Researcher: This site asks a binder to cover exposed hydrophobic side chains while accommodating the acidic ones around them. The target is a DUF7344 domain-containing protein from Natrialbaceae: MIHTDSDSGPLSLDELFGLLAQRRRRYVLYELRDRDHVDVRELAVAIVARETNDPPDNVPEERIERVSIRLHHNDLPMLHDAKLLEYDERQGDVSASTYFELVEKYLEVAEEDEDGTSLS

The starting minibinder has 71 residues: SAADRFRAELEAAVDAGDRDRIRRAAVDFKRNHPEAHAQLFPPESNGLTFRLFVAHPRFKLEAREEERRRQ

Predicted complex (target, then binder):
Amino acid sequence: MIHTDSDSGPLSLDELFGLLAQRRRRYVLYELRDRDHVDVRELAVAIVARETNDPPDNVPEERIERVSIRLHHNDLPMLHDAKLLEYDERQGDVSASTYFELVEKYLEVAEEDEDGTSLS
Amino acid sequence: SAADRFRAELEAAVDAGDRDRIRRAAVDFKRNHPEAHAQLFPPESNGLTFRLFVAHPRFKLEAREEERRRQ
């Protein structure tokens, strides 16, 4: 008999998979898996580097700023409200939540697709 | 709801290892409930959301099988 808690967390499966549908939100979660704590600018640099397949020191400031604005106003509040991360808006700090372990296997499924992100 | 019925049918199809049943469930859901389907499967996901919905019952099946082996 399969017990009780598979679908009864604070977040429905539909909500979780909807959050994971957006690439930028997946990139946030990957960074938190690799680094338990990160500030928003560091996160934006890492995301732009993934999006452009460039080294972090080679990413344009304008793109970092654009992504930082999106993170601050949209992606980080959504992920925080879903309890997948903790977001200190005043300090610009982001860290993994206690629920992060529950989503890691779904991130592994998504990451298998990302391995092909530099396809030519 | 239509989404609940879809998820239940998907779980049954995964438990049975029936890929054609999985495919038919997705086609039927899209045809009969296009708005609900669009909410679950946004185009920007490029098929990822569907694979996550299939993966979930697979993980449940694996957990059930592990428990059975320990008994």

Modeller: All structures and binding effects here are computed predictions, not experimental findings. The binder's fourth helix lays L48, L52, F53, H56 and F59 across a patch that includes target F17, L20 and Y106. Binder R7 and R51 form salt bridges with target D14 and D113, respectively.

Researcher: Does mutating the binder with L40→Q + E44→V strengthen predicted binding?

Modeller: No, it weakens greatly. Binder L40 originally rests against target D14, while E44 grazes target A21 and Q22. The variant has no reliable pose, so contacts cannot explain the loss.

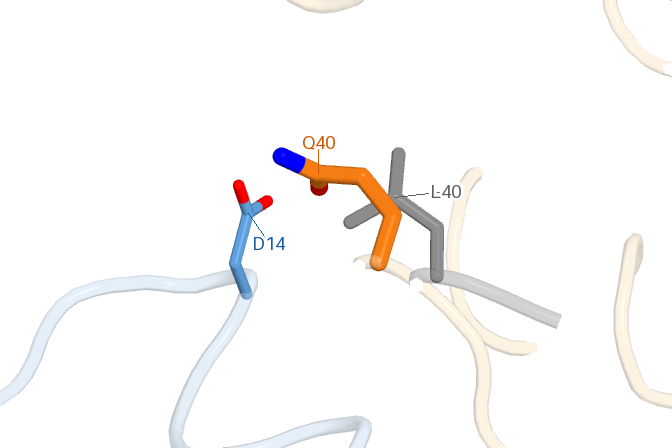
L40→Q overlaid on the earlier pose, with the old side chain gray, the new one orange and target D14 blue. Dashes in these pictures mark polar contacts in a single prediction; the text goes by what most predictions agree on, which may be fewer bonds.

Researcher: Is A3→R + H56→Y predicted to be better, worse or the same?

Modeller: Worse, with no dependable pose. Binder A3 only brushes target D14, but H56 touches target L13 and hydrogen-bonds to Y106. Tyrosine may not preserve that bond, though either mutation could be responsible.

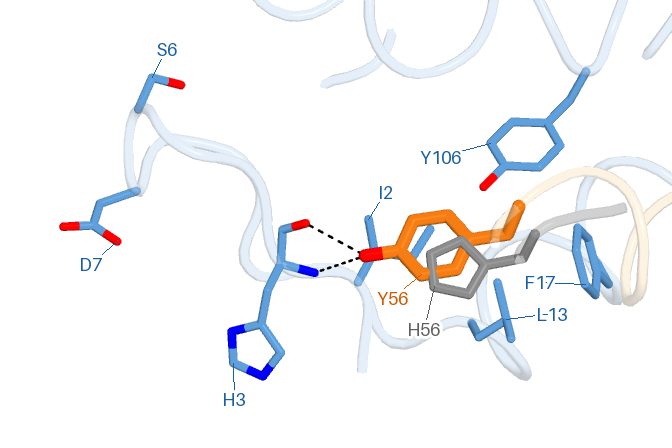
H56→Y amid target residues including L13, F17 and Y106.

Researcher: Tell me whether L40→K + A55→S affects binding.

Modeller: It seems to: modelled binding weakens. Lysine could attract target D14, and binder A55 only skims target V109, but the variant's placement is too uncertain to interpret. The starting design remains the current lead.

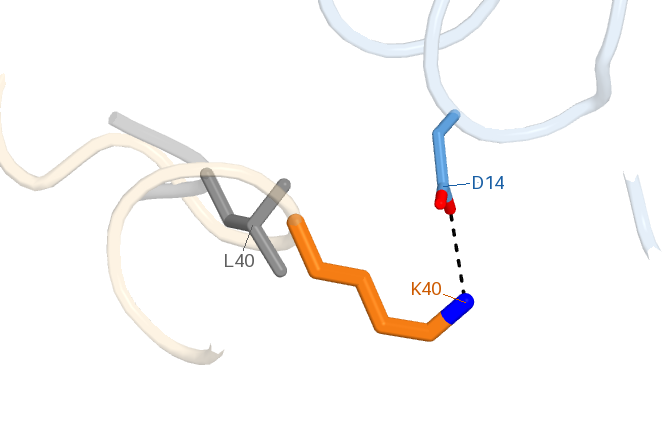
L40→K beside target D14.

Researcher: Is L40→K + P57→Y expected to bind more tightly or more loosely?

Modeller: Much more tightly in the prediction, making it the current lead. Binder K40, in helix 3, forms a salt bridge with target D14. The pose shifts, and binder R7 and F53 lose contact with that aspartate. Position 57 has no steady target contact before or after. Charge pairing plausibly helps, but lysine also appears in the previous, weaker variant, so it cannot take sole credit.

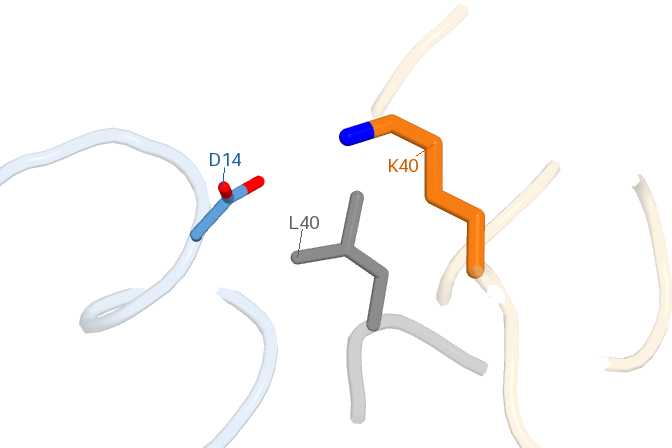
L40→K with target D14.

Researcher: Would E35→D + T49→I be predicted to bind better or worse than that lead?

Modeller: Better, and both mutations carry forward. Binder loop residue 35 stays off the interface. In helix 4, T49 touches target F17 and A21, whereas isoleucine touches only F17, whose ring may suit its nonpolar surface. Binder R7 regains its bridge, and F41 settles against target F17 and G18. Neither mutation's share is isolated.

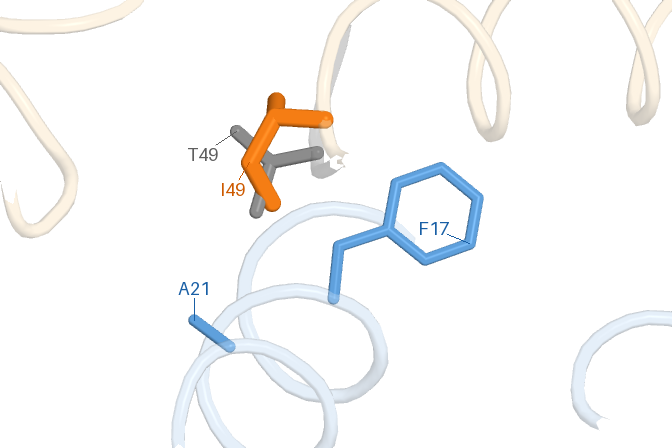
T49→I beside target F17 and A21.

Researcher: Does L52→R + F53→A give stronger computed binding?

Modeller: No, far weaker, without a trustworthy pose. In the lead, binder L52 nestles among target F17, L20, Y106 and V109, and F53 covers target L13 and F17. Burying a charge while removing a ring probably disrupts this hydrophobic centre.

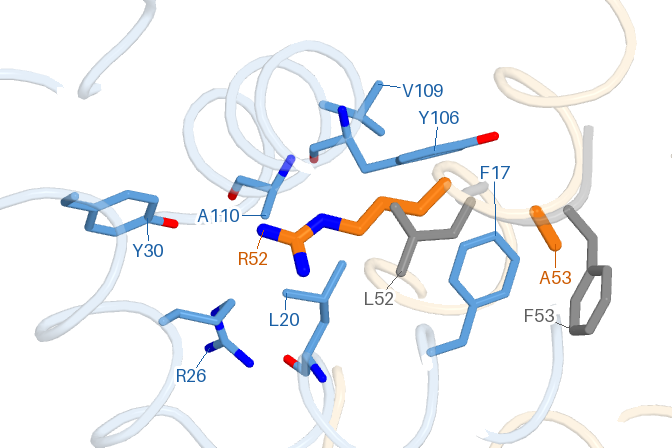
L52→R + F53→A overlaid on the earlier pose, near target F17, L20, Y106 and V109.

Researcher: Is L52→W + F59→W better, worse or the same?

Modeller: Much worse, as predicted. Binder W52 keeps leucine's partners, adds target A21 and R26, and hydrogen-bonds to the Y106 backbone. Binder W59 adds target V109 to K105 and Y106. However, binder F41 and S45 lose their packing, suggesting that the larger rings displace other parts of the interface.

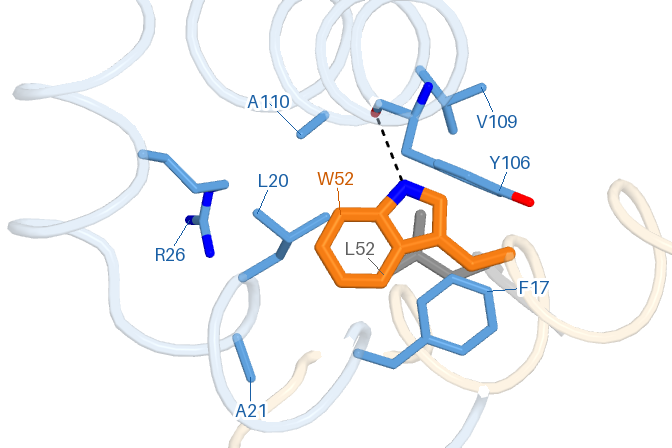
L52→W among target residues including F17, A21, R26 and Y106.

Researcher: Tell me whether F53→Y + H56→F changes binding.

Modeller: It appears to: predicted binding weakens. Binder Y53 retains target L13 and F17. Binder F56 reaches target I2 and T4 but cannot make histidine's hydrogen bond to target Y106. That loss may matter, as may the lost contacts of binder R7 and F41.

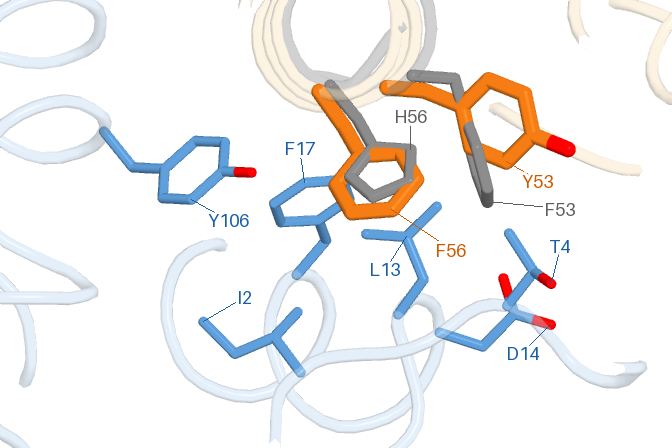
F53→Y + H56→F near target I2, T4, L13, F17 and Y106, with the old binder overlaid on the new pose.

Researcher: Is modelled binding tighter or looser with F41→I + P42→L?

Modeller: Far looser. In the lead's loop, F41 touches target F17 and G18, and P42 touches target A21. Neither replacement holds a steady contact, the pose moves, and binder K40 loses its bridge. The aromatic ring and rigid proline may together fit the loop to this surface.

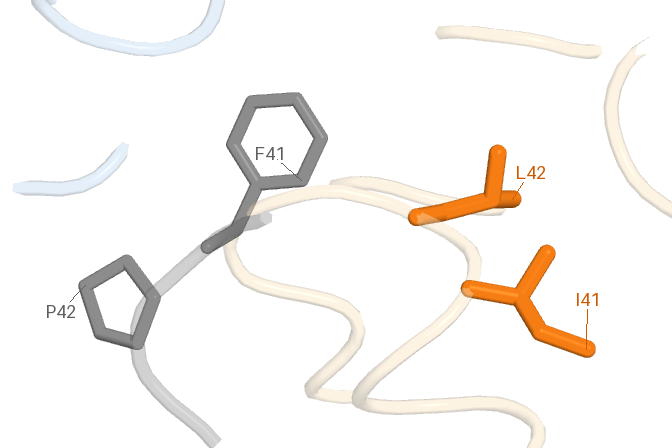
F41→I + P42→L, with the old binder overlaid on the new pose.

Researcher: Would L48→F + R51→K fare better or worse?

Modeller: Far worse in the prediction. Binder residue 48 still meets target R26, A110 and D113, and K51 keeps the bridge to D113. Yet the pose shifts, separating binder R7 and K40 from target D14, and binder F41 from target F17. Altered shape here may misalign the opposite edge.

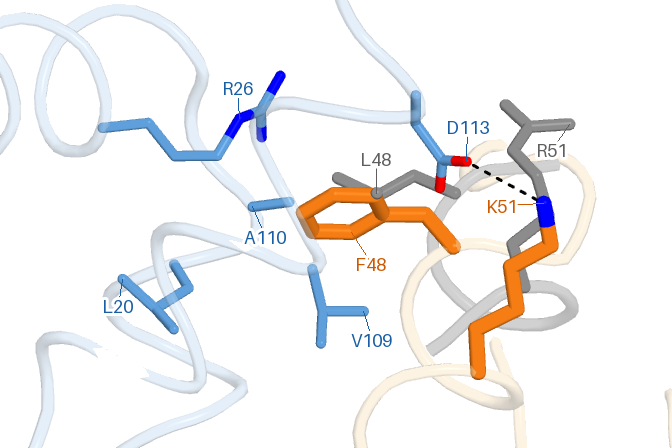
L48→F + R51→K near target R26, A110 and D113.

Researcher: Does A3→S + N46→T strengthen predicted binding?

Modeller: Yes, and this becomes the current lead. Neither binder position, in helices 1 and 4 respectively, steadily touches the target before or after, so the contacts leave the gain unexplained.

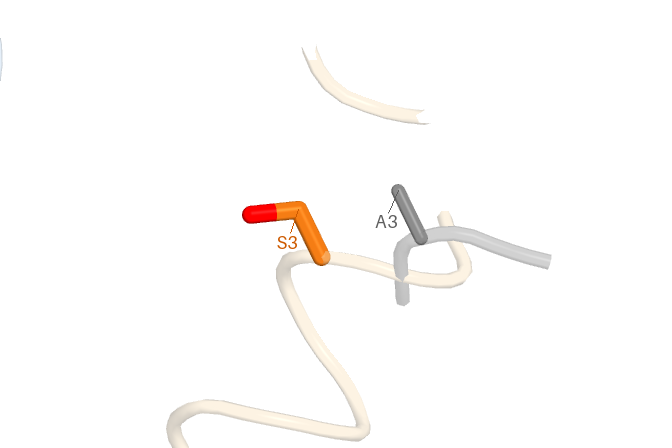
A3→S, with no target residue close enough to draw.

Researcher: Is A26→H + R58→F expected to be better, worse or the same?

Modeller: Much worse. These binder positions, in helices 2 and 4, lack steady target contacts in either design. Despite gains elsewhere, binder K40, F41 and P42 lose packing against target D14, F17 and A21, respectively, suggesting an indirect effect.

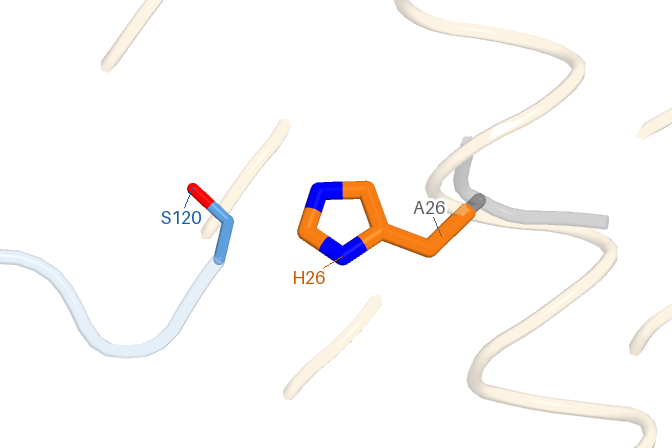
A26→H with target S120.

Researcher: Tell me whether E9→Q + H37→F affects binding.

Modeller: It seems to: computed binding weakens sharply. Neither binder position, in helices 1 and 3, engages the target before or after. The pose nevertheless shifts, and binder R7 and K40 lose their bridges to target D14.

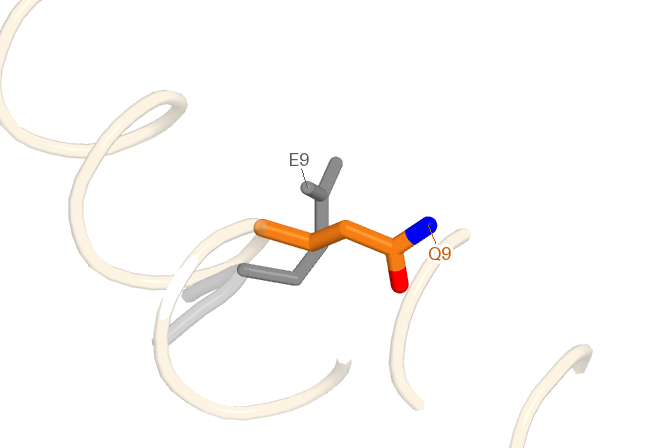
E9→Q, with no target residue within drawing range.

Researcher: Is V27→A + H37→F predicted to bind more tightly or more loosely?

Modeller: Far more loosely. Again neither position holds a target contact, and both bridges to target D14 disappear. The shared H37→F is a suspect, but it never appears alone, and shrinking V27 in binder helix 2 could also matter.

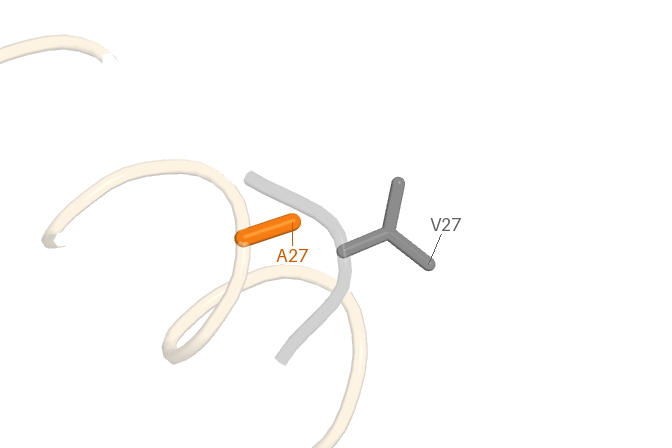
V27→A, with no target residue near enough to show.

Researcher: Would L52→E + F53→I be modelled as better or worse?

Modeller: Far worse, with no convincing placement. A carboxylate probably suits binder L52's hydrophobic surroundings poorly, and isoleucine may cover target L13 and F17 less well than phenylalanine.

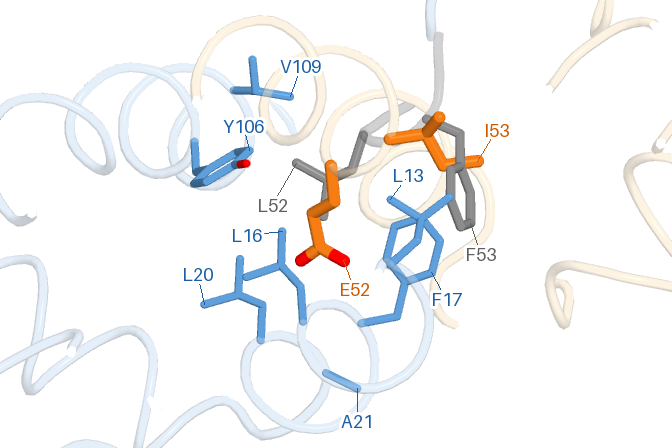
L52→E + F53→I near target L13, F17, L20 and Y106.

Researcher: Does R51→Y + F53→Y bring stronger predicted binding?

Modeller: No, it weakens greatly. Binder R51 pairs with target E112 and D113, whereas neutral Y51 leans on target V109. Binder Y53 keeps phenylalanine's partners, but both bridges to target D14 vanish. Lost charge pairing is a plausible cause.

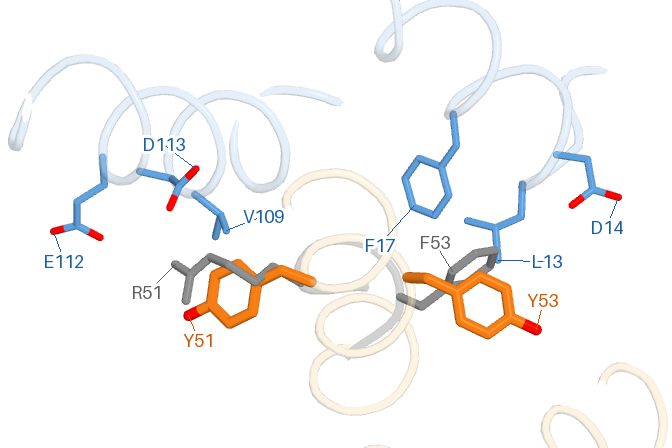
R51→Y + F53→Y near target L13, F17, V109, E112 and D113.

Researcher: Which design comes out best overall?

Modeller: The one carrying A3→S + E35→D + L40→K + N46→T + T49→I + P57→Y. It has a confidently modelled interface and is predicted to bind far better than the start: SASDRFRAELEAAVDAGDRDRIRRAAVDFKRNHPDAHAQKFPPESTGLIFRLFVAHYRFKLEAREEERRRQ

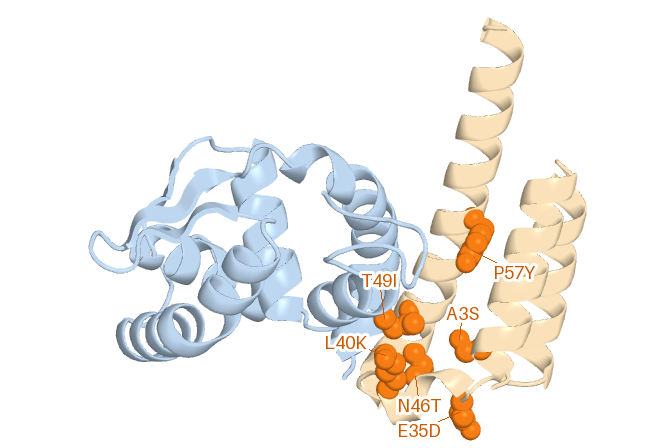
The final complex, with the target pale blue, the binder pale orange and side chains differing from the start as orange spheres.

Researcher: What does this target want from a binder?

Modeller: The predictions favor a fitted hydrophobic face on binder helix 4: aliphatic L48, I49 and L52 with aromatic F53 and F59, covering the patch around target F17 and Y106. Binder H56 adds hydrogen bonds to target Y106 and the T4 backbone, while binder F41, P42 and S45 extend the packing over target G18 and A21.

Around the rim they favor positive side chains: binder R7 and K40 for target D14, binder R51 for target E112 and D113, and binder K60 for target D5.

They disfavor variants that put charge or extra bulk at binder position 52, remove histidine 56, replace the F41–P42 pair or break both bridges to target D14. Positions away from the interface can matter too. Because the mutations come in pairs, each single-residue preference remains an inference.